Client: A tyrosine stands out on one helix of my target, the bacterial ribonuclease VapC, with leucines and charged side chains nearby. What does a nanobody need in order to fit there?

The target is: MDPLILLDTSVLVDLLRGHEGCRTALDRAYDEGEQLAAATLTKVELLRGMRSPEKAAVRGLLDALLLVPLDDAVAERAGAYARRYRASHRGVDVPDFVIAATAAHLDAPLWTRNVRHFPMFEGLTAPY

The starting nanobody is: EVQLVESGGGLVQAGGSLRLSCVASGIEFSPFLNAWYRQPPGNERDWVATIMRDRTKYADSVKGRFTVSRDNAKNTLYLQMNSLEPEDTATYYCWDLYDNIWGQGTLVTVSS

Structure prediction before any mutation:
Amino acid sequence: MDPLILLDTSVLVDLLRGHEGCRTALDRAYDEGEQLAAATLTKVELLRGMRSPEKAAVRGLLDALLLVPLDDAVAERAGAYARRYRASHRGVDVPDFVIAATAAHLDAPLWTRNVRHFPMFEGLTAPY
Amino acid sequence: EVQLVESGGGLVQAGGSLRLSCVASGIEFSPFLNAWYRQPPGNERDWVATIMRDRTKYADSVKGRFTVSRDNAKNTLYLQMNSLEPEDTATYYCWDLYDNIWGQGTLVTVSS
Repeated sequence: MDPLILLDTSVLVDLLRGHEGCRTALDRAYDEGEQLAAATLTKVELLRGMRSPEKAAVRGLLDALLLVPLDDAVAERAGAYARRYRASHRGVDVPDFVIAATAAHLDAPLWTRNVRHFPMFEGLTAPY
Repeated sequence: EVQLVESGGGLVQAGGSLRLSCVASGIEFSPFLNAWYRQPPGNERDWVATIMRDRTKYADSVKGRFTVSRDNAKNTLYLQMNSLEPEDTATYYCWDLYDNIWGQGTLVTVSS
């Protein structure tokens, strides 16, 4: 099975809007055999935030990704993260913990521009 | 600017084959992620197949029967459709991510 990377909303928005650094980073990931995944929570975020002209593109991108559901196992991890980090990291909220738990559940690197939202991942840097 | 033009649609009997083409024009066209969608009469547009660089993905309803490919030298996306069924009747559209554009569509009609 090819290794996965989990993309959050910040990366998917950059891709939708033609960000060159994002495209280059994704090209390298493909050369290394990575598959692209996103959490179903990220689908909620894209659908909520899309503009009318973006509807078809958002649908097309979501159809191309491996979407990972919020199941009981992910929810338990997210709850554990929330309990551990809620007091020390104001501004990090349940959606961030769900994304983090999804990545951990898959044993997949998380690609995000919002690195400070993921204190559970030491050494995390933006992919571009 | 960049335009996509689909062709190759027509009337075919069940079990038959068609090859759709989608030609991209425009000097700035830069293919990365392209897809085929279809809109059956009276229905919403449904995803059919995606190609991202050299990797492909298919809707369950078309797996094993349809093949998407791309010829970057000709700026052309293809959809080879085999073992066609009446349920495949639709207007087929190609799509490009970076330009966020659709073609105008090509009609495929599959008769019993």

Consultant: That tyrosine is target Y30. All structures and binding effects here are computed, with no experimental measurements behind them. Numbering runs sequentially along each chain rather than by an antibody scheme, and replacements are always in the binder.

Client: What does F32A+R55H+L97Y do?

Consultant: Binder F32 rests on target L26, and L97 grazes target L15 and L16. Binder R55 makes a salt bridge to target D2, lies against Y30 and hydrogen-bonds to the E34 backbone. The trio is predicted to impair binding. No reliable pose emerges, though trimming F32 plausibly sacrifices hydrophobic contact.

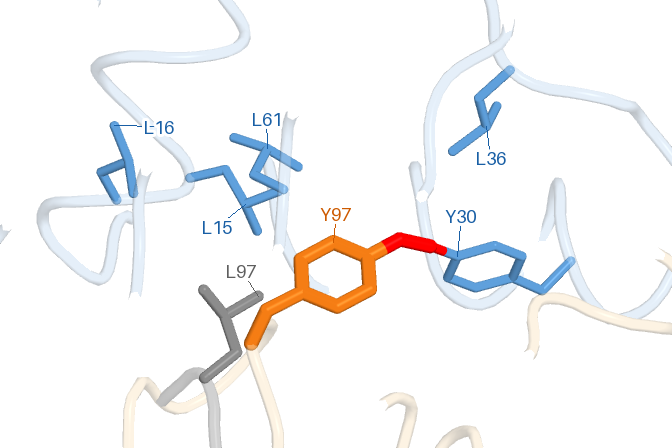
L97Y near target L15, L16 and L61, with the old side chain gray, the new one orange and target residues blue. These views use one predicted model apiece and draw its polar contacts as dashes; only those that persist from model to model count as bonds in the text.

Client: And K57Y+N100M?

Consultant: Binder K57 hydrogen-bonds to the backbone of target D63 and L65, while N100 touches target A57. This is a poorer predicted binder. Its placement is uncertain, but tyrosine may be unable to reproduce lysine's backbone bonds.

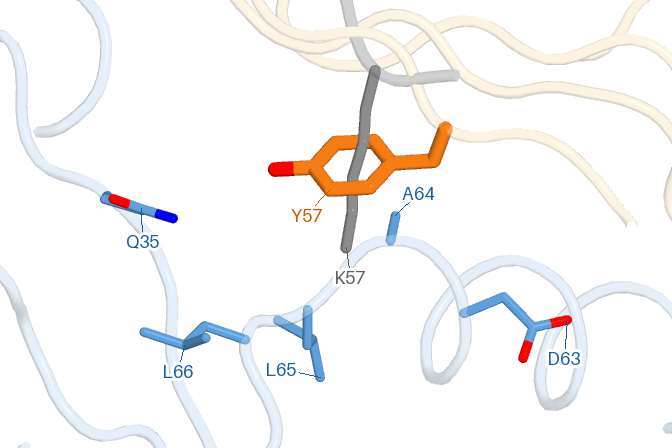
K57Y beside target D63, A64 and L65.

Client: What about P31E+M52F+R55I?

Consultant: Binder P31 has no steady partner, M52 lies against target Y30 and L36, and R55 holds target D2, Y30 and E34. The set is predicted to weaken binding, and without a dependable pose the cause stays open.

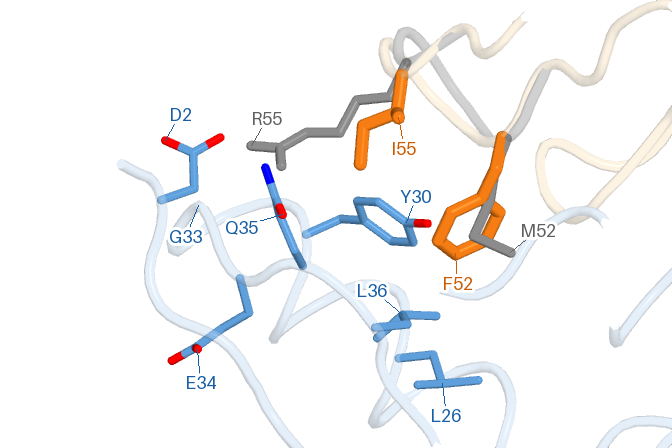
R55I and M52F, overlaid on the earlier pose, near target D2, Y30 and L36.

Client: How does R55E+L97F fare?

Consultant: It replaces that same arginine and the leucine grazing target L15 and L16. The pair is predicted to improve binding and becomes the current lead. Binder F97 nestles against target L15, L16, A57 and L61, while E55 only brushes Q35. The larger ring probably fills the hydrophobic patch well enough to offset the lost salt bridge and binder Y37's lost hydrogen bonds.

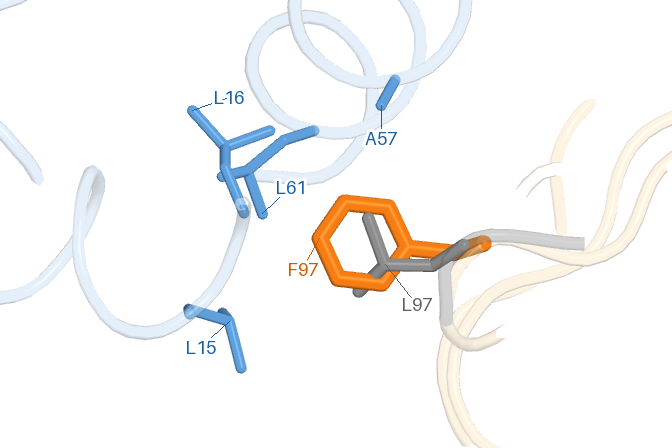
L97F among target L15, L16, A57 and L61.

Client: From there, R53K+N100L?

Consultant: In the current lead, binder R53 leans on target Y30, and N100 hydrogen-bonds to the backbone of target P53. The result is a much poorer predicted binder, with no trustworthy pose. Leucine's side chain cannot hydrogen-bond, which may contribute.

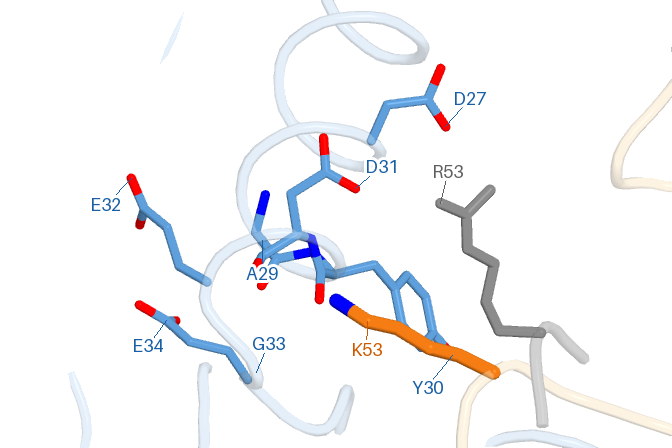
R53K, overlaid on the earlier pose, near target D27, Y30 and D31.

Client: What happens with T50S+K57L?

Consultant: Binder T50 skims target A64, and K57 bonds to the backbone of target D63 and L65. Together these are predicted to impair binding. Binder S50 has no steady contact and L57 only grazes target D63 and A64, so the missing hydrogen bonds are a likely cost.

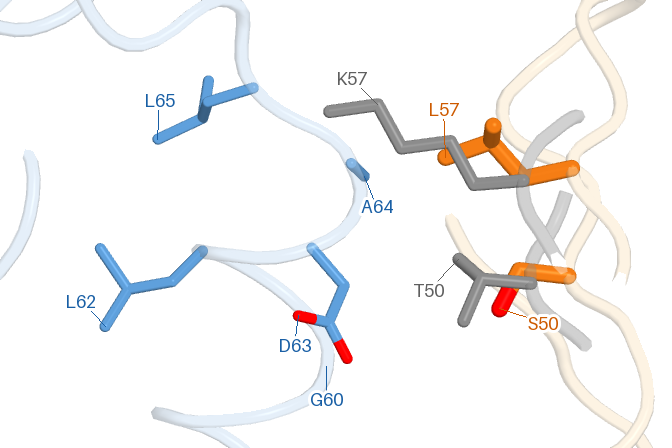
K57L and T50S near target D63, A64 and L65.

Client: And M52I+E55T?

Consultant: Binder M52 touches target L36 and A64, and E55 brushes target Q35. Predicted binding is essentially unchanged, so the current lead stays. Binder I52 trades target L36 for Y30, and T55 has no steady partner, apparently an even exchange.

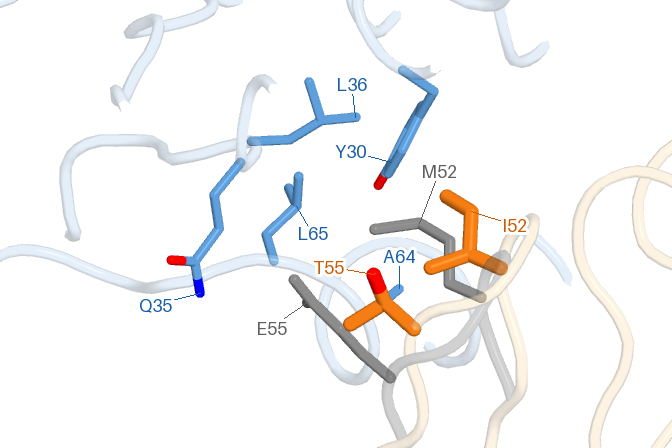
M52I and E55T near target Y30, Q35, L36 and A64.

Client: What of F32M+T50V+M52G?

Consultant: Binder F32 now sits on target L15, T50 skims target A64, and M52 covers target L36 and A64. The combination is predicted to weaken binding sharply. No pose is convincing, though glycine could leave a gap where methionine lies.

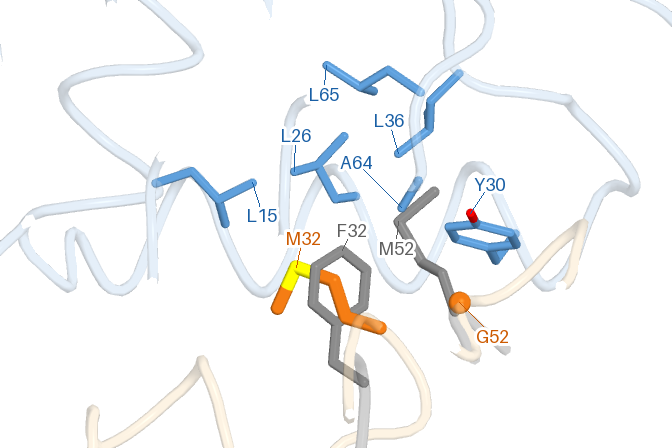
F32M and M52G, overlaid on the earlier pose, near target L15, L36 and A64.

Client: How about M52L+R53F+E55R?

Consultant: The old residues touch target L36 and A64, Y30, and Q35, respectively. This is a better predicted binder and takes over as the current lead. Binder L52 keeps target A64, F53 lies against target D27 and Y30, and binder D54 also settles on Y30. The restored R55 regains its salt bridge to target D2 and bonds to the G33 backbone. Both aromatic packing and charge pairing may help.

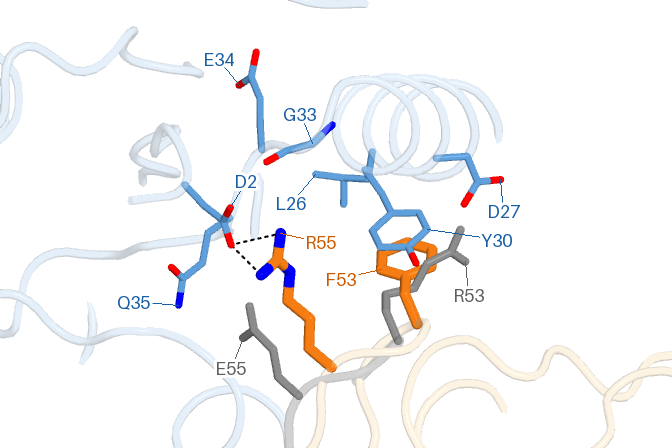
R53F and E55R near target D2, D27, Y30 and G33.

Client: What does L33V+D54N do?

Consultant: Binder L33 contacts target L61 and A64, while D54 touches and hydrogen-bonds to target Y30. The pair is predicted to impair binding. The shorter V33 reaches only target A64, and N54 has no steady contact, so either loss could be responsible.

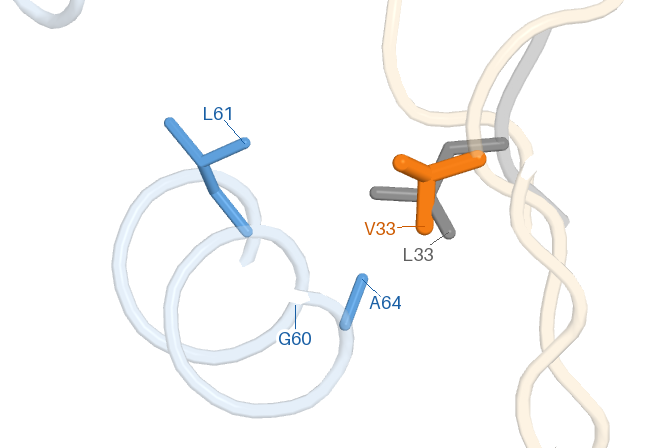
L33V beside target G60, L61 and A64.

Client: And L33I+N100R?

Consultant: Binder L33 touches target L61 and A64, and N100 bonds to the target P53 backbone. This variant is a far poorer predicted binder. Binder I33 keeps both contacts, but R100 reaches for the target L16 backbone and touches A57. The pose shifts, costing binder R55 its salt bridge and D54 its packing on target Y30. The long arginine may be what displaces it.

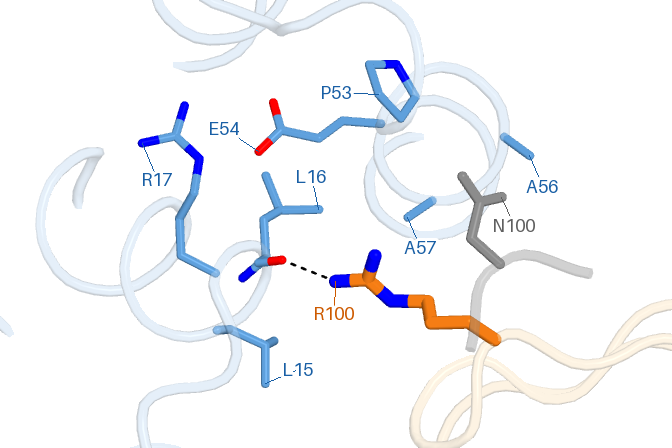
N100R near target L16, P53 and A57.

Client: What about N34T+Y98D?

Consultant: Binder N34 has no steady partner, and Y98 lies against target R23. These replacements are predicted to strengthen binding, giving a new current lead. Binder T34 likewise stays out of contact, while D98 forms a salt bridge with target R23, the likeliest benefit. Binder F32 also gains target R23 and L61 as F97 leaves L61, and binder Y37 bonds to target D63 again.

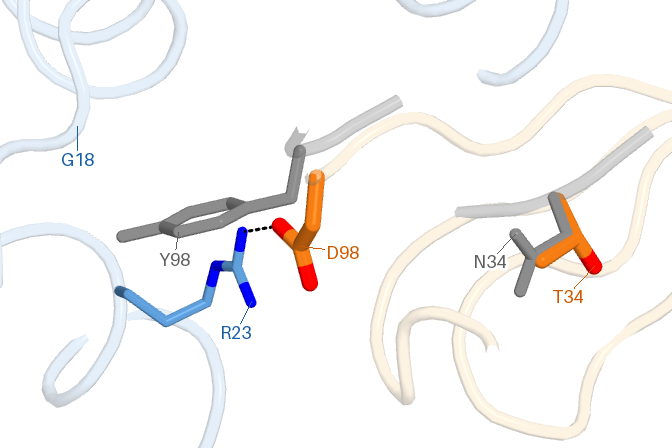
Y98D and N34T, with target G18 and R23.

Client: How does L33V+D98F fare?

Consultant: Binder L33 rests on target L61 and A64, and D98 pairs with target R23. The prediction is for greatly impaired binding, with no credible pose. Phenylalanine cannot make that salt bridge, though L33V, also in an earlier unfavorable pair, may share the blame.

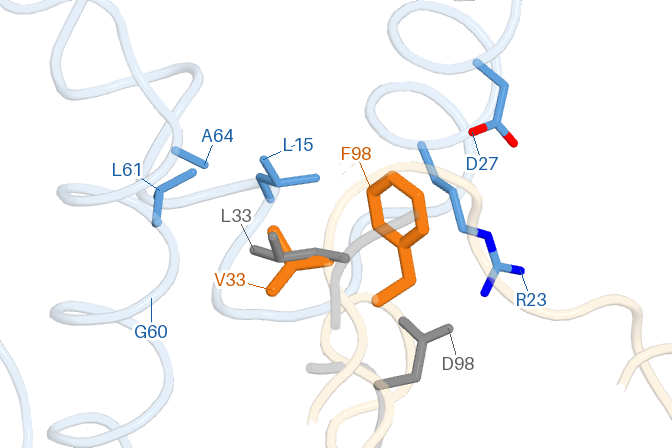
L33V and D98F near target R23, L61 and A64.

Client: And E28I+K57R+W95Y?

Consultant: Binder E28 has no steady contact. Binder K57 bonds to the backbone of target D63 and L65 and touches A64, while W95 covers target A56, A57 and G60. This round yields a much poorer predicted binder. Binder I28 has no steady partner, R57 adds a bond to the target A64 backbone, and Y95 keeps target A56 and bonds to the A57 backbone. Binder D54 loses its bond to target Y30, but the contacts hardly explain so large a drop.

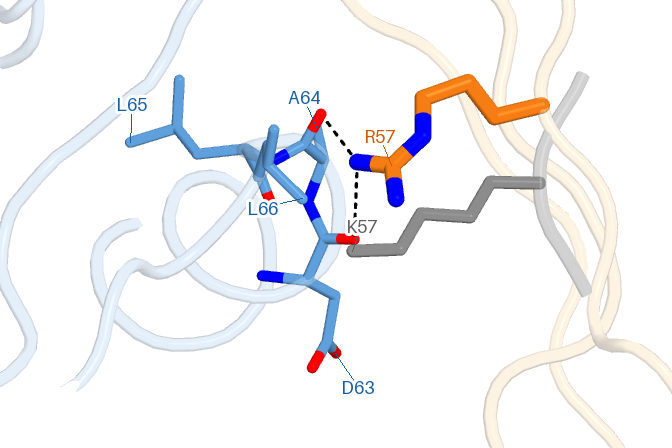
K57R beside target D63, A64 and L65.

Client: What about F29L+T56P+K57R+W95Y?

Consultant: Binder F29 and T56 lack steady contacts, while K57 and W95 touch the stretches just described. The set is predicted to improve binding and becomes the current lead. Binder R57 bonds to the backbone of target A64 and L65, and Y95 to that of target A57. Binder Y37 and R45 gain target R59, and L33 moves from target L61 and A64 to G60.

Both this round and the previous one contain K57R+W95Y and lose the D54 bond, so the difference lies with E28I or F29L+T56P. None of these steadily touches the target, which suggests an effect on loop shape.

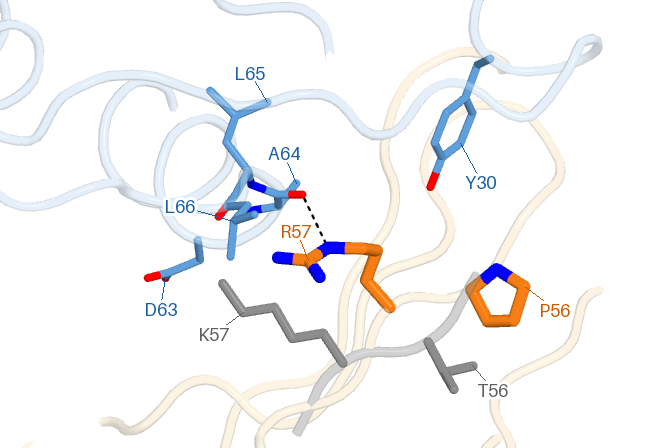
K57R and T56P near target Y30, A64 and L65.

Client: What does F32I+R57Q+F97Y do?

Consultant: Binder F32 contacts target L15, R23 and L61, R57 bonds to the target A64 and L65 backbone, and F97 touches target L16 and A57. The trio is predicted to weaken binding severely. No pose is dependable, but a smaller side chain at 32 and a hydroxyl at 97 may both suit the hydrophobic patch poorly.

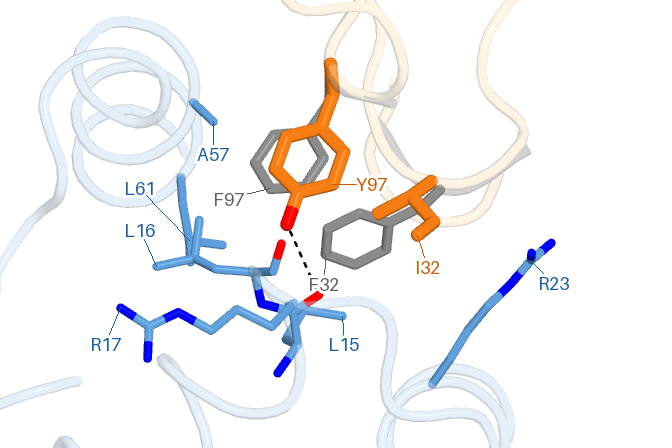
F97Y and F32I near target L15, L16, R23 and L61.

Client: And Y95F+F97M?

Consultant: Binder Y95 touches target A56 and bonds to the A57 backbone, while F97 lies on target L16 and A57. It is a poorer predicted binder. Both new side chains touch the same residues, but F95 lacks the hydrogen bond. Binder F32, L33 and R57 each lose a contact too, suggesting a looser fit.

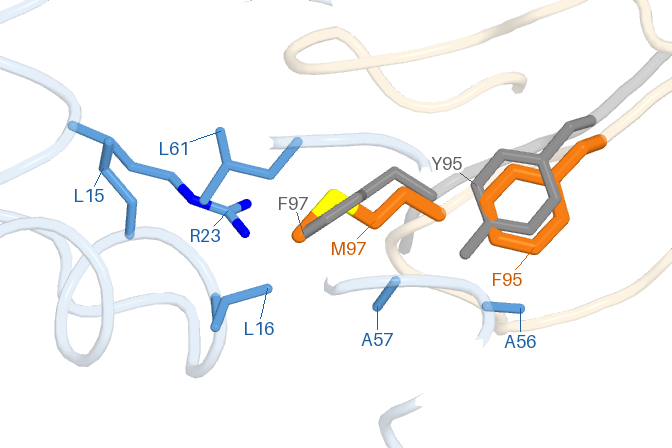
F97M and Y95F near target L16, A56 and A57.

Client: How about R55P+N100P?

Consultant: Binder R55 now lies on target Y30 and bonds to the Y30 and E34 backbone, and N100 bonds to the target P53 backbone. The pair is predicted to impair binding greatly, and no reliable pose remains. Proline cannot donate hydrogen bonds and may distort both loops.

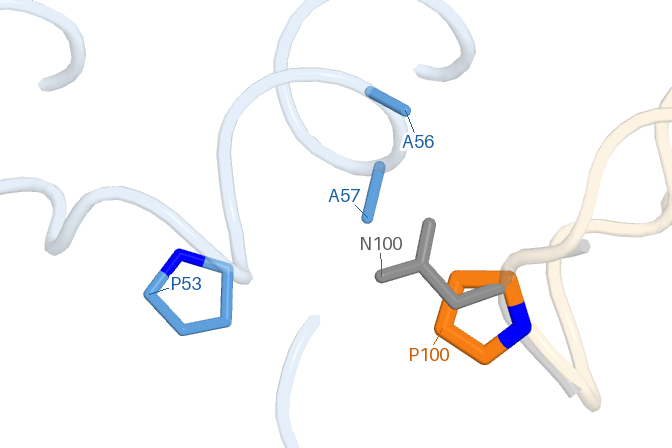
N100P, overlaid on the earlier pose, near target P53, A56 and A57.

Client: Which design comes out best overall?

Consultant: The lead from F29L+T56P+K57R+W95Y, which also carries N34T+M52L+R53F+L97F+Y98D. It is a far better predicted binder than the start, with a confidently modelled interface.

Its sequence is: EVQLVESGGGLVQAGGSLRLSCVASGIELSPFLTAWYRQPPGNERDWVATILFDRPRYADSVKGRFTVSRDNAKNTLYLQMNSLEPEDTATYYCYDFDDNIWGQGTLVTVSS

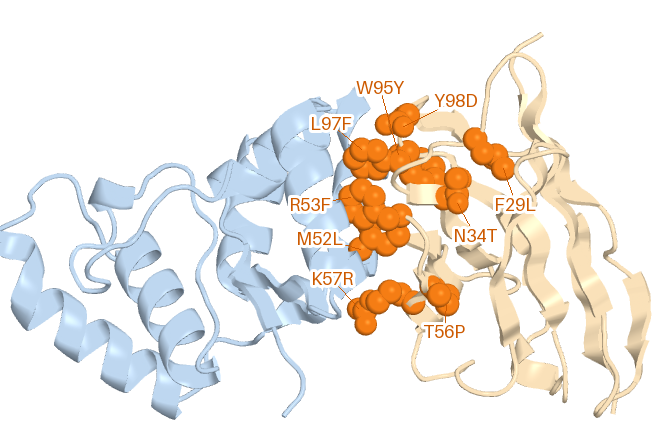
The final complex, with the target pale blue, the binder pale orange and side chains that differ from the start as orange spheres.

Client: So what does this target want?

Consultant: The predictions favor hydrophobic cover ringed by polar anchors. Binder F32 and F97 cover target L15, L16, A57 and L61, while binder L52 and F53 flank target Y30. An acidic side chain at binder 98 pairs with target R23. Hydrogen-bond donors at binder 55, 57, 95 and 100 reach the target backbone, although 55 tolerates other residues in some designs. Framework Y37 and W47 meet target D63.

The predictions disfavor variants that shrink binder F32 or L33, put tyrosine at 97, remove the positive charge at 57, or replace N100. Since every replacement comes with others, these preferences are inferences, and even residues without target contacts can change predicted binding.